The target is the bacterial UPF0102 protein A9A59_0213.

Target sequence: MVTPRRRLGDFGERVAAHRLEAAGLTILARNLRIGPHEIDLLARDGDTTVFVEVRTRRGAPGLAAESIDAAKLERLLAAALAYCEREALDPDTTRIDVVTVDLDAGGRARAIHHFRGVGIPGL

Starting minibinder sequence: QLSEEEYREALQEIKIRLKAQAVILRRIFKKLGIPSKVWKPILAVFKFLIDKVSDLLNKDDDDDDRNFFNYLFSDDDDDDQ

This is the structural model for those sequences.
């Protein structure tokens, strides 16, 4: 069952994925589950594995960037660590990115921002 | 020389990075078993800094910031998602 909020997030994730691909990243997975955890987008930037949080908001420009969801970010950090443990991946070779998607009233992407390296799992 | 838009975007980036670091720190403190009477004042410094950035962005009474700080200073973990 897809709620209106779920559909907004699904669209934002597709927009974010396209933006990351245009920036040269390779999307490895979408909505990746690691045990009880979920990662919005898993990507690769050269030799770096990138865990991506996608934040989508409808309204004023910049709203998505200012409305970070602390609980979801904490769950992303847990998921990223679990992924690194499962894949025997050194967390120092990974990073956390945030992509914000601001939509207008009609649901079109008004602004998209990619914040590289806001954190490293395990710290 | 920064345009008004570039300045605003830089402040937004600082704000998101401060919020991310606060969450990471909270996670570390709880993992180490540090009591809330110790970690809450430390994270209040992040709240002060985030509030200052919000003032520069002309953003008062931000519901998203209120929700963020409610989570940040909560003794309950949201670890069941």

All structures and outcomes here are computed predictions, not experimental measurements.

## Round 1: Y71->F

With Y71->F in place, the binder is predicted to bind about as well as its parent, the starting design. Binder Y71, in helix 3, rests against target A70 and A71 and hydrogen bonds to target E74. Phenylalanine lacks the hydroxyl for that bond but touches all three residues, which suggests the hydroxyl adds little. The parent keeps Y71.

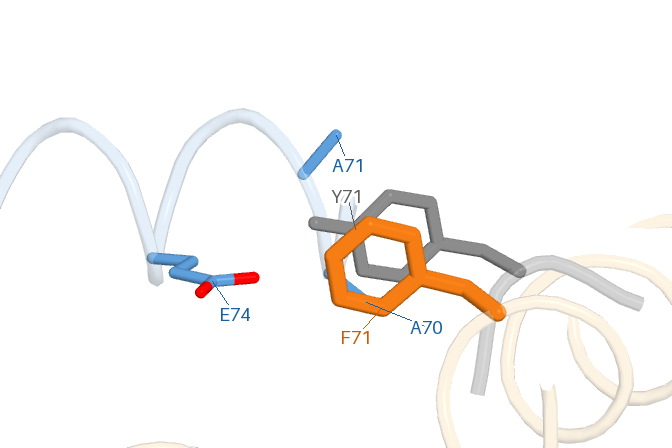
Y71->F beside target A70, A71 and E74, with the old side chain in gray, the new one in orange and target residues in blue. Here and below, any dashes link polar atoms that lie close in one sampled model; the discussion ignores those that don't recur across predictions.

## Round 2: E13->D

The predicted effect of E13->D on binding, judged against the parent, is neutral. This helix 1 position lies against target F115 with either side chain. Aspartate preserves the contact and the negative charge, so the lost methylene appears dispensable. The mutation is not kept.

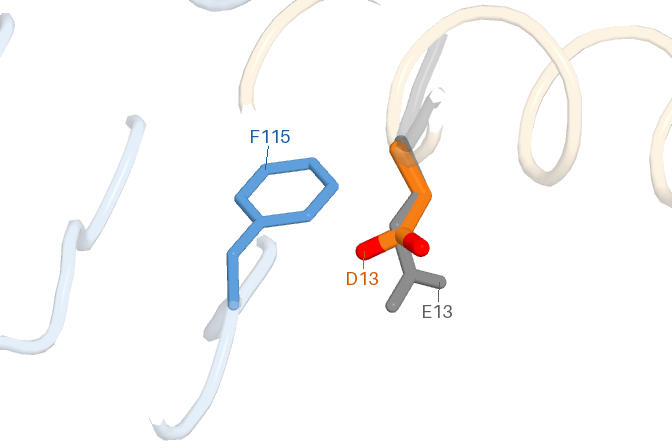
E13->D next to target F115.

## Round 3: D78->Q

It seems that D78->Q, placed in the parent, is inconsequential for predicted binding. The position is in binder helix 4, where neither residue makes lasting contact with the target, so removing the charge has little to disturb. The parent is unchanged.

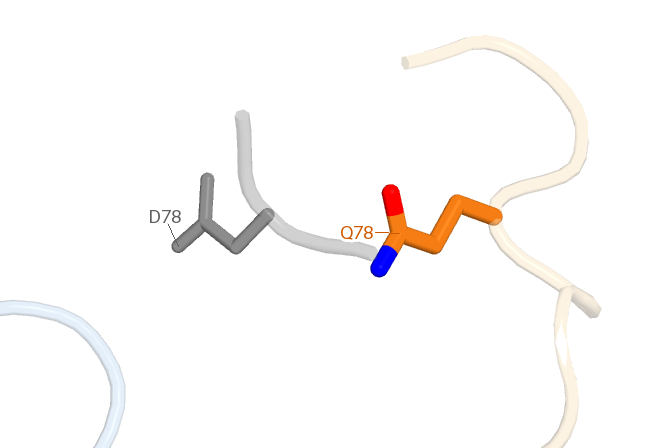
D78->Q with the old binder overlaid on the new pose and no target residue near enough to draw.

## Round 4: I24->Q

Next to the parent, the I24->Q variant is expected to bind about equally well. Binder I24, in helix 1, sits against target L77 and G119. Glutamine still touches L77 and adds a hydrogen bond to the backbone of target I120, which may offset the loss of nonpolar surface. I24 stays.

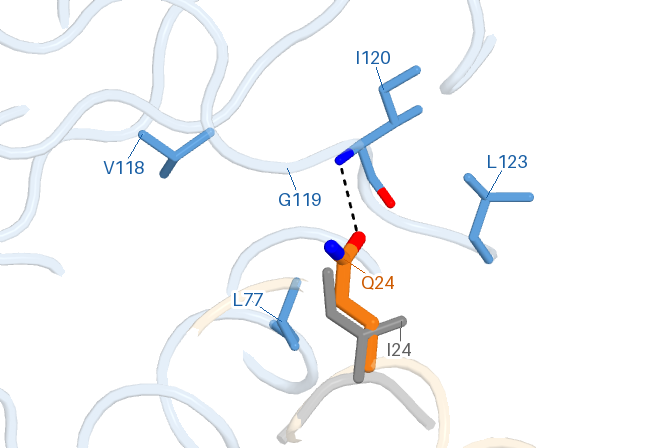
I24->Q among target L77, V118, G119, I120 and L123.

## Round 5: V23->K

Were the binder to take on V23->K, the predicted result would be a large loss of binding. Binder V23, in helix 1, nestles against A70, L73 and E74 of a target helix. The variant cannot be placed reliably on the target, so its contacts are unknown. A long, charged side chain probably does not fit this close packing, even with acidic E74 nearby. The mutation is dropped.

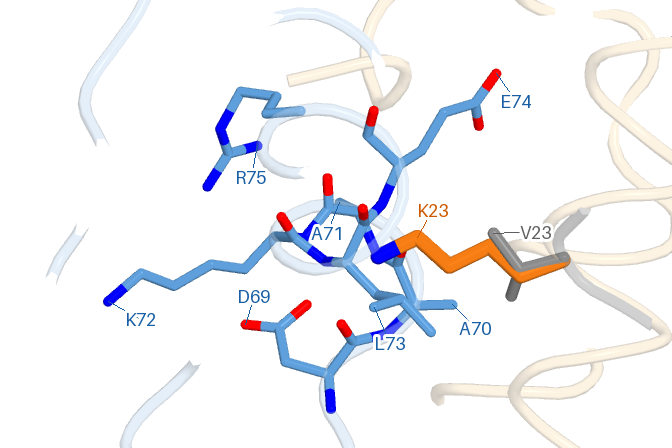
V23->K overlaid on the parent's pose, beside the target stretch from D69 to R75.

## Round 6: I16->V

With I16->V in place, the binder is predicted to bind better than the parent. Binder I16, in helix 1, meets a hydrophobic patch formed by target I68, V98 and F115. Valine, one carbon smaller, touches target A65 and F115, and binder Q12 gains a contact with target G62. The smaller side chain may let the helix settle more comfortably while keeping the patch covered. This variant becomes the parent.

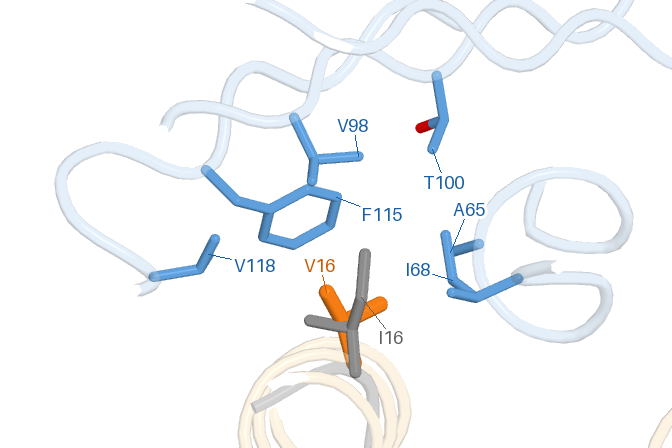
I16->V with target A65, I68, V98, T100, F115 and V118.

## Round 7: A20->V

Judged against the parent, the computed effect of A20->V is neutral. Binder A20, in helix 1, touches target V118, and valine also reaches target L73. Elsewhere, binder K15 gains a salt bridge to target E66, and binder K19 and I24 pick up target I68 and L123, respectively. Binder Q12, however, loses its contacts with target G62 and E66. The gains and losses may cancel, and A20 stays.

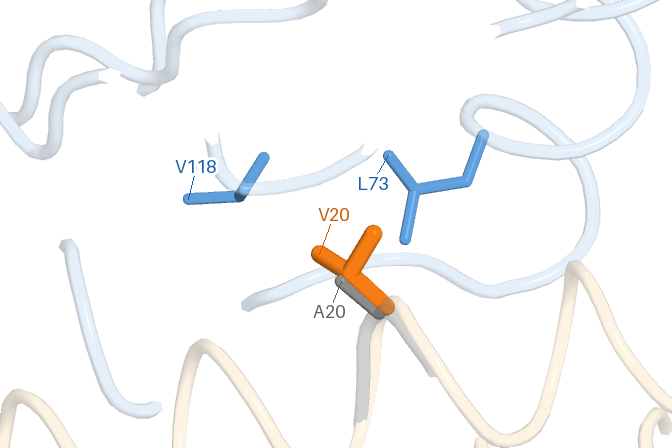
A20->V beside target L73 and V118.

## Round 8: R17->K

Placed in the parent, R17->K seems unfavorable to predicted binding. Binder R17, in helix 1, hydrogen bonds to the backbone of target R116 and G117, whereas lysine only leans on target V118. Arginine's branched guanidinium group can reach several backbone carbonyls at once, an arrangement that a single amine probably cannot reproduce here.

Binder Q21 also loses its bond to the target V118 backbone, and binder Q12 leaves target G62. Target E66 gains a salt bridge with binder K15 but now has the acidic binder residues D64 and D65 close by. R17 is retained.

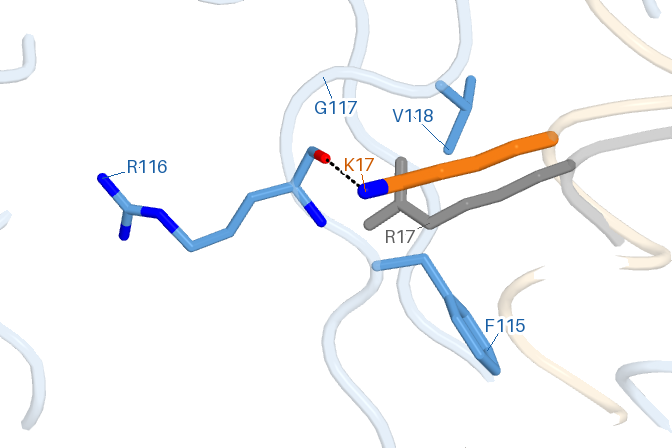
R17->K along target F115, R116, G117 and V118.

## Round 9: K19->I

Compared with the parent, the K19->I variant is predicted to bind far worse. Binder K19, in helix 1, donates a hydrogen bond to the backbone of target E66. Isoleucine's side chain cannot do this and is bulkier near the helix. Either difference could matter, but the variant has no dependable modelled complex to show which. The parent keeps K19.

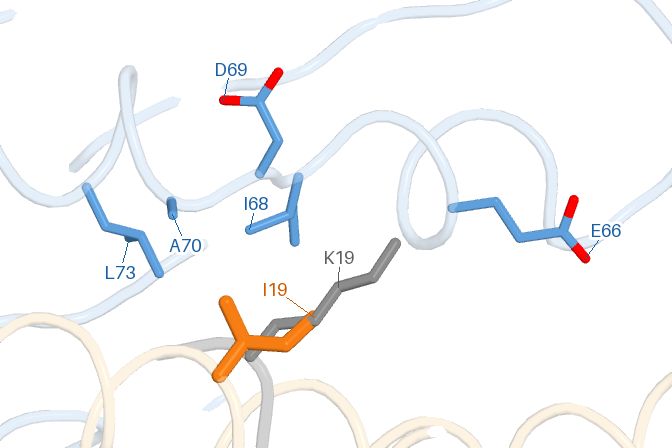
K19->I near target E66, I68, D69, A70 and L73.

## Round 10: E13->R

Giving the binder E13->R results in a large loss of predicted binding. Arginine still lies against target F115, so that contact does not explain the drop. Binder I24 gains target I120, while binder Q12 loses target G62 and binder Q21 loses its bond to the target V118 backbone. Since aspartate is tolerated here, the reversed charge or the added length is the likely cause. E13 stays.

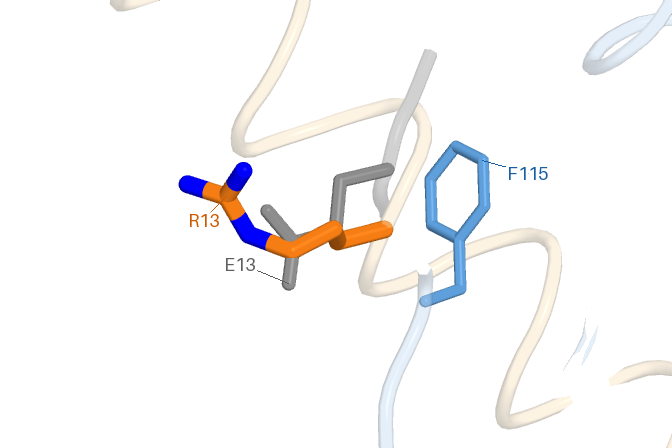
E13->R next to target F115.

## Round 11: K59->R

With K59->R in place, the binder is expected to bind better than the parent. Binder K59 sits in a loop and forms a salt bridge with target E66. Arginine keeps the bridge and also presses against E66, and binder K15 forms another bridge to the same residue. The broad, flat guanidinium group plausibly engages this glutamate more fully. K59->R joins I16->V in the parent.

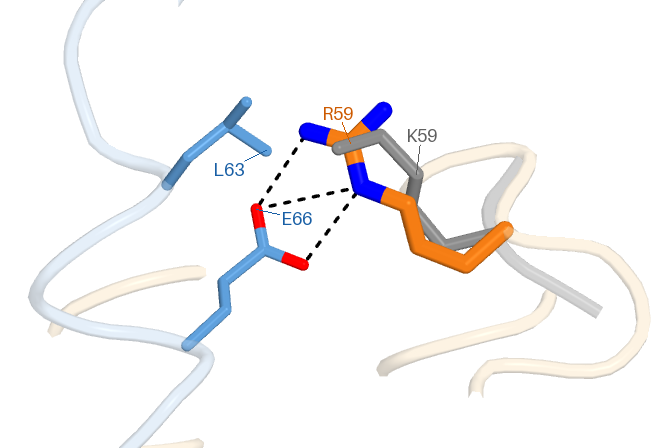
K59->R with target L63 and E66.

## Round 12: K31->R

The modelled effect of K31->R on binding, relative to the parent, is neutral. Binder K31, in helix 1, only grazes target L81. Arginine also brushes target G122 and L123, but these contacts at the rim appear too light to matter. The mutation is not carried forward.

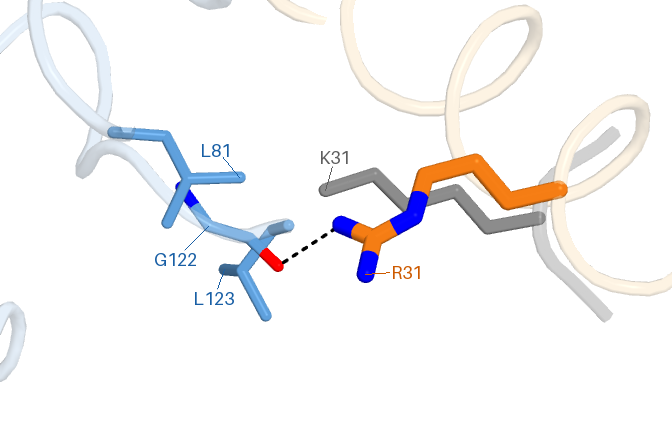
K31->R near target L81, G122 and L123.

## Round 13: V23->Y

In the parent, V23->Y appears strongly unfavorable to predicted binding. Valine fits against target A70, L73 and E74, while the tyrosine variant yields no trustworthy bound arrangement. Both a charged and an aromatic replacement fare badly at binder position 23, which points to size as the shared problem. V23 stays.

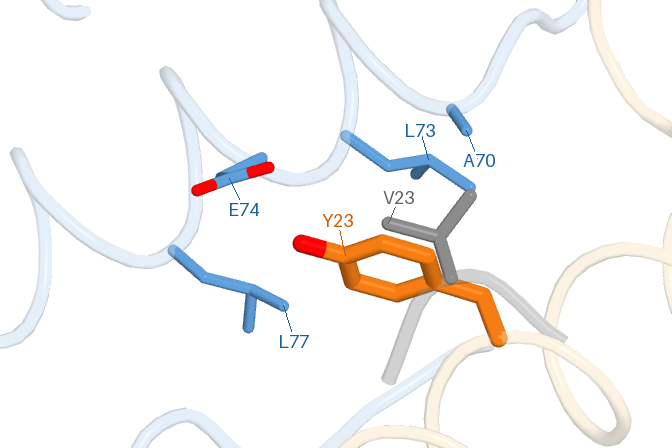
V23->Y facing target A70, L73, E74 and L77.

## Round 14: R27->Y

Next to the parent, the R27->Y variant is predicted to bind better. Binder R27, in helix 1, lies along target E74, L77 and A78 and forms a salt bridge with E74. Tyrosine gives up the bridge, keeps the other contacts and extends to target L81. Its ring probably suits this largely nonpolar helix face better than a charged group does.

Target E74 finds other partners, gaining a salt bridge with binder R26 and a hydrogen bond with binder Y71. Binder L25 also reaches target I120. Binder Q21 loses its bond to the target V118 backbone, so that bond seems dispensable. R27->Y is added to the parent.

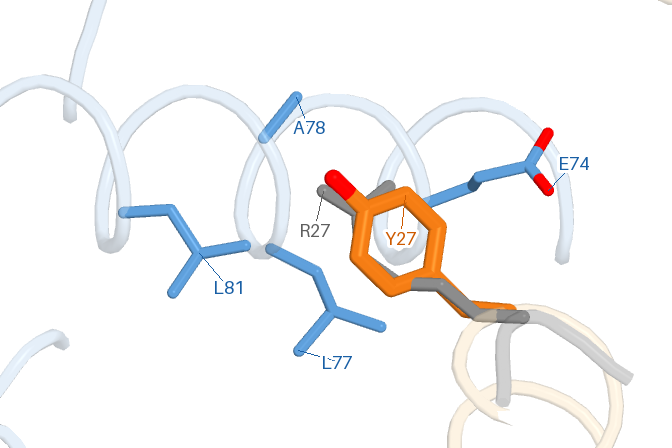
R27->Y against target E74, L77, A78 and L81.

## Round 15: R59->M

Were the parent to take on R59->M, the expected result would be a large loss of binding. Methionine still touches target E66 but cannot form arginine's salt bridge. Binder D64 loses its own bridge to target R57 and comes up against E66, while binder Q12 loses its packing there. Lysine and arginine both outperform this long, neutral side chain, so positive charge appears to be the main requirement. R59 stays.

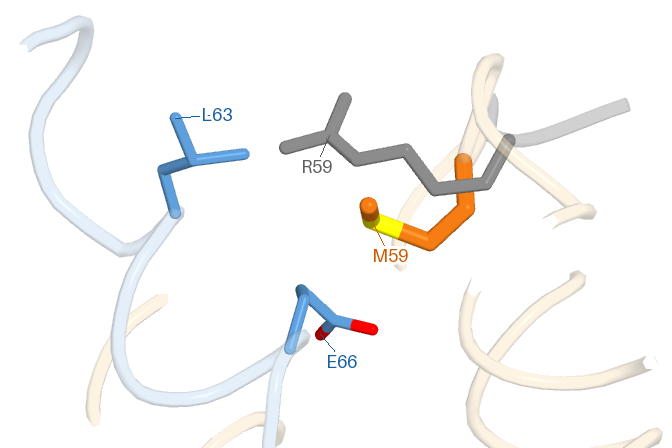
R59->M with target L63 and E66.

## Round 16: V16->F

With V16->F in place, the binder is predicted to bind far worse than the parent. In the current parent, binder V16 touches target A65, I68 and F115. Phenylalanine trades A65 for target S67 and V98, and binder F68 gains target I68. Meanwhile, binder K15 loses its packing and salt bridge with target E66, and binder Q12 leaves target G62.

The order at this position is valine, then isoleucine, then phenylalanine, suggesting that extra bulk displaces the neighboring part of helix 1. V16 is retained.

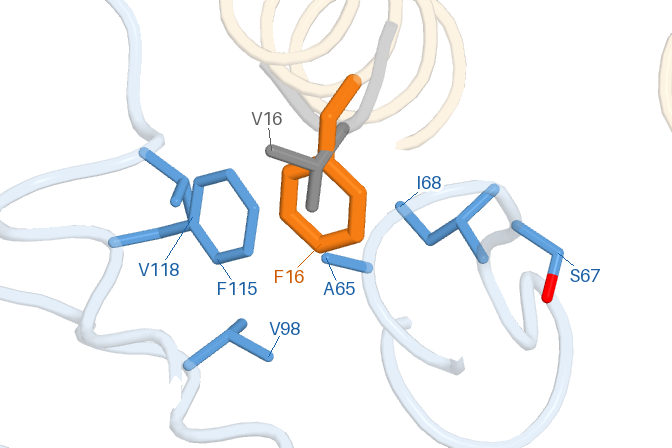
V16->F among target A65, S67, I68, V98, F115 and V118.

## Round 17: Q12->Y

The effect of Q12->Y, judged against the parent, is a large reduction in predicted binding. Binder Q12, in helix 1, touches target G62 and E66 and hydrogen bonds to E66. Tyrosine contacts target L63 instead, perhaps because the ring cannot sit where the slimmer amide does. A new hydrogen bond from binder E9 to target H113 and a contact between binder F68 and target I68 do not compensate.

Round 7 loses the same Q12 contacts with no net cost, so their loss may not be the whole explanation. The mutation is dropped.

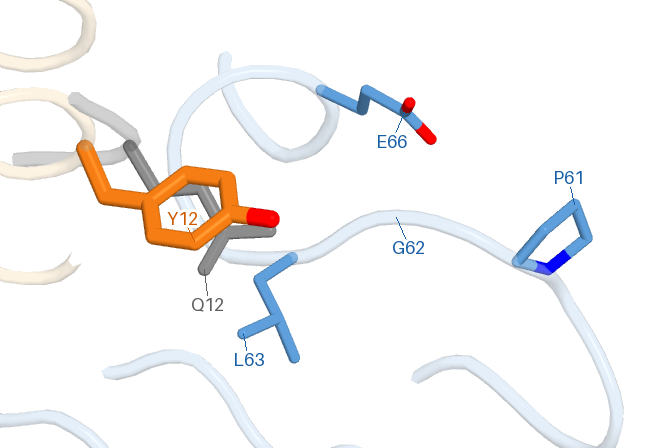
Q12->Y near target P61, G62, L63 and E66.

## Final design

The best design is I16->V + K59->R + R27->Y. It is predicted to bind far better than the starting design, and its interface is modelled with confidence.

Final sequence: QLSEEEYREALQEIKVRLKAQAVILRYIFKKLGIPSKVWKPILAVFKFLIDKVSDLLNRDDDDDDRNFFNYLFSDDDDDDQ

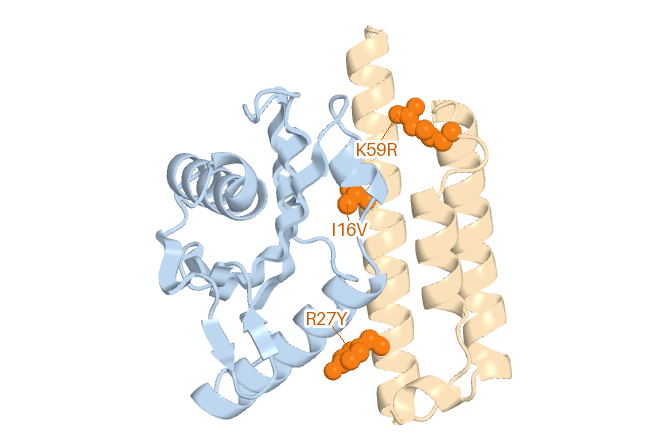
The whole final complex, with the target in pale blue, the binder in pale orange and the side chains that differ from the start as orange spheres.

## What the target wants from a binder

The predictions favor an interface carried by binder helix 1, with compact nonpolar side chains at its center. Valine is the best residue tried at binder position 16, against target A65, I68 and F115, and at position 23, against target A70, L73 and E74. There is room for a ring at binder position 27, where tyrosine covers target L77, A78 and L81.

Around this core, the predictions favor specific polar partners. Binder R17 bonds to the backbone of target R116 and G117, and binder K19 to that of target E66. Target E66 also engages binder Q12, K15 and a positive residue at loop position 59, preferably arginine. Target E74 pairs with binder R26 and Y71.

The changes to avoid, by these predictions, are large side chains at binder positions 16 and 23, tyrosine at 12, arginine in place of an acid at 13, lysine at 17, isoleucine at 19 and loss of the charge at 59. The substitutions tried at binder positions 20, 24, 31, 71 and 78 leave predicted binding about the same.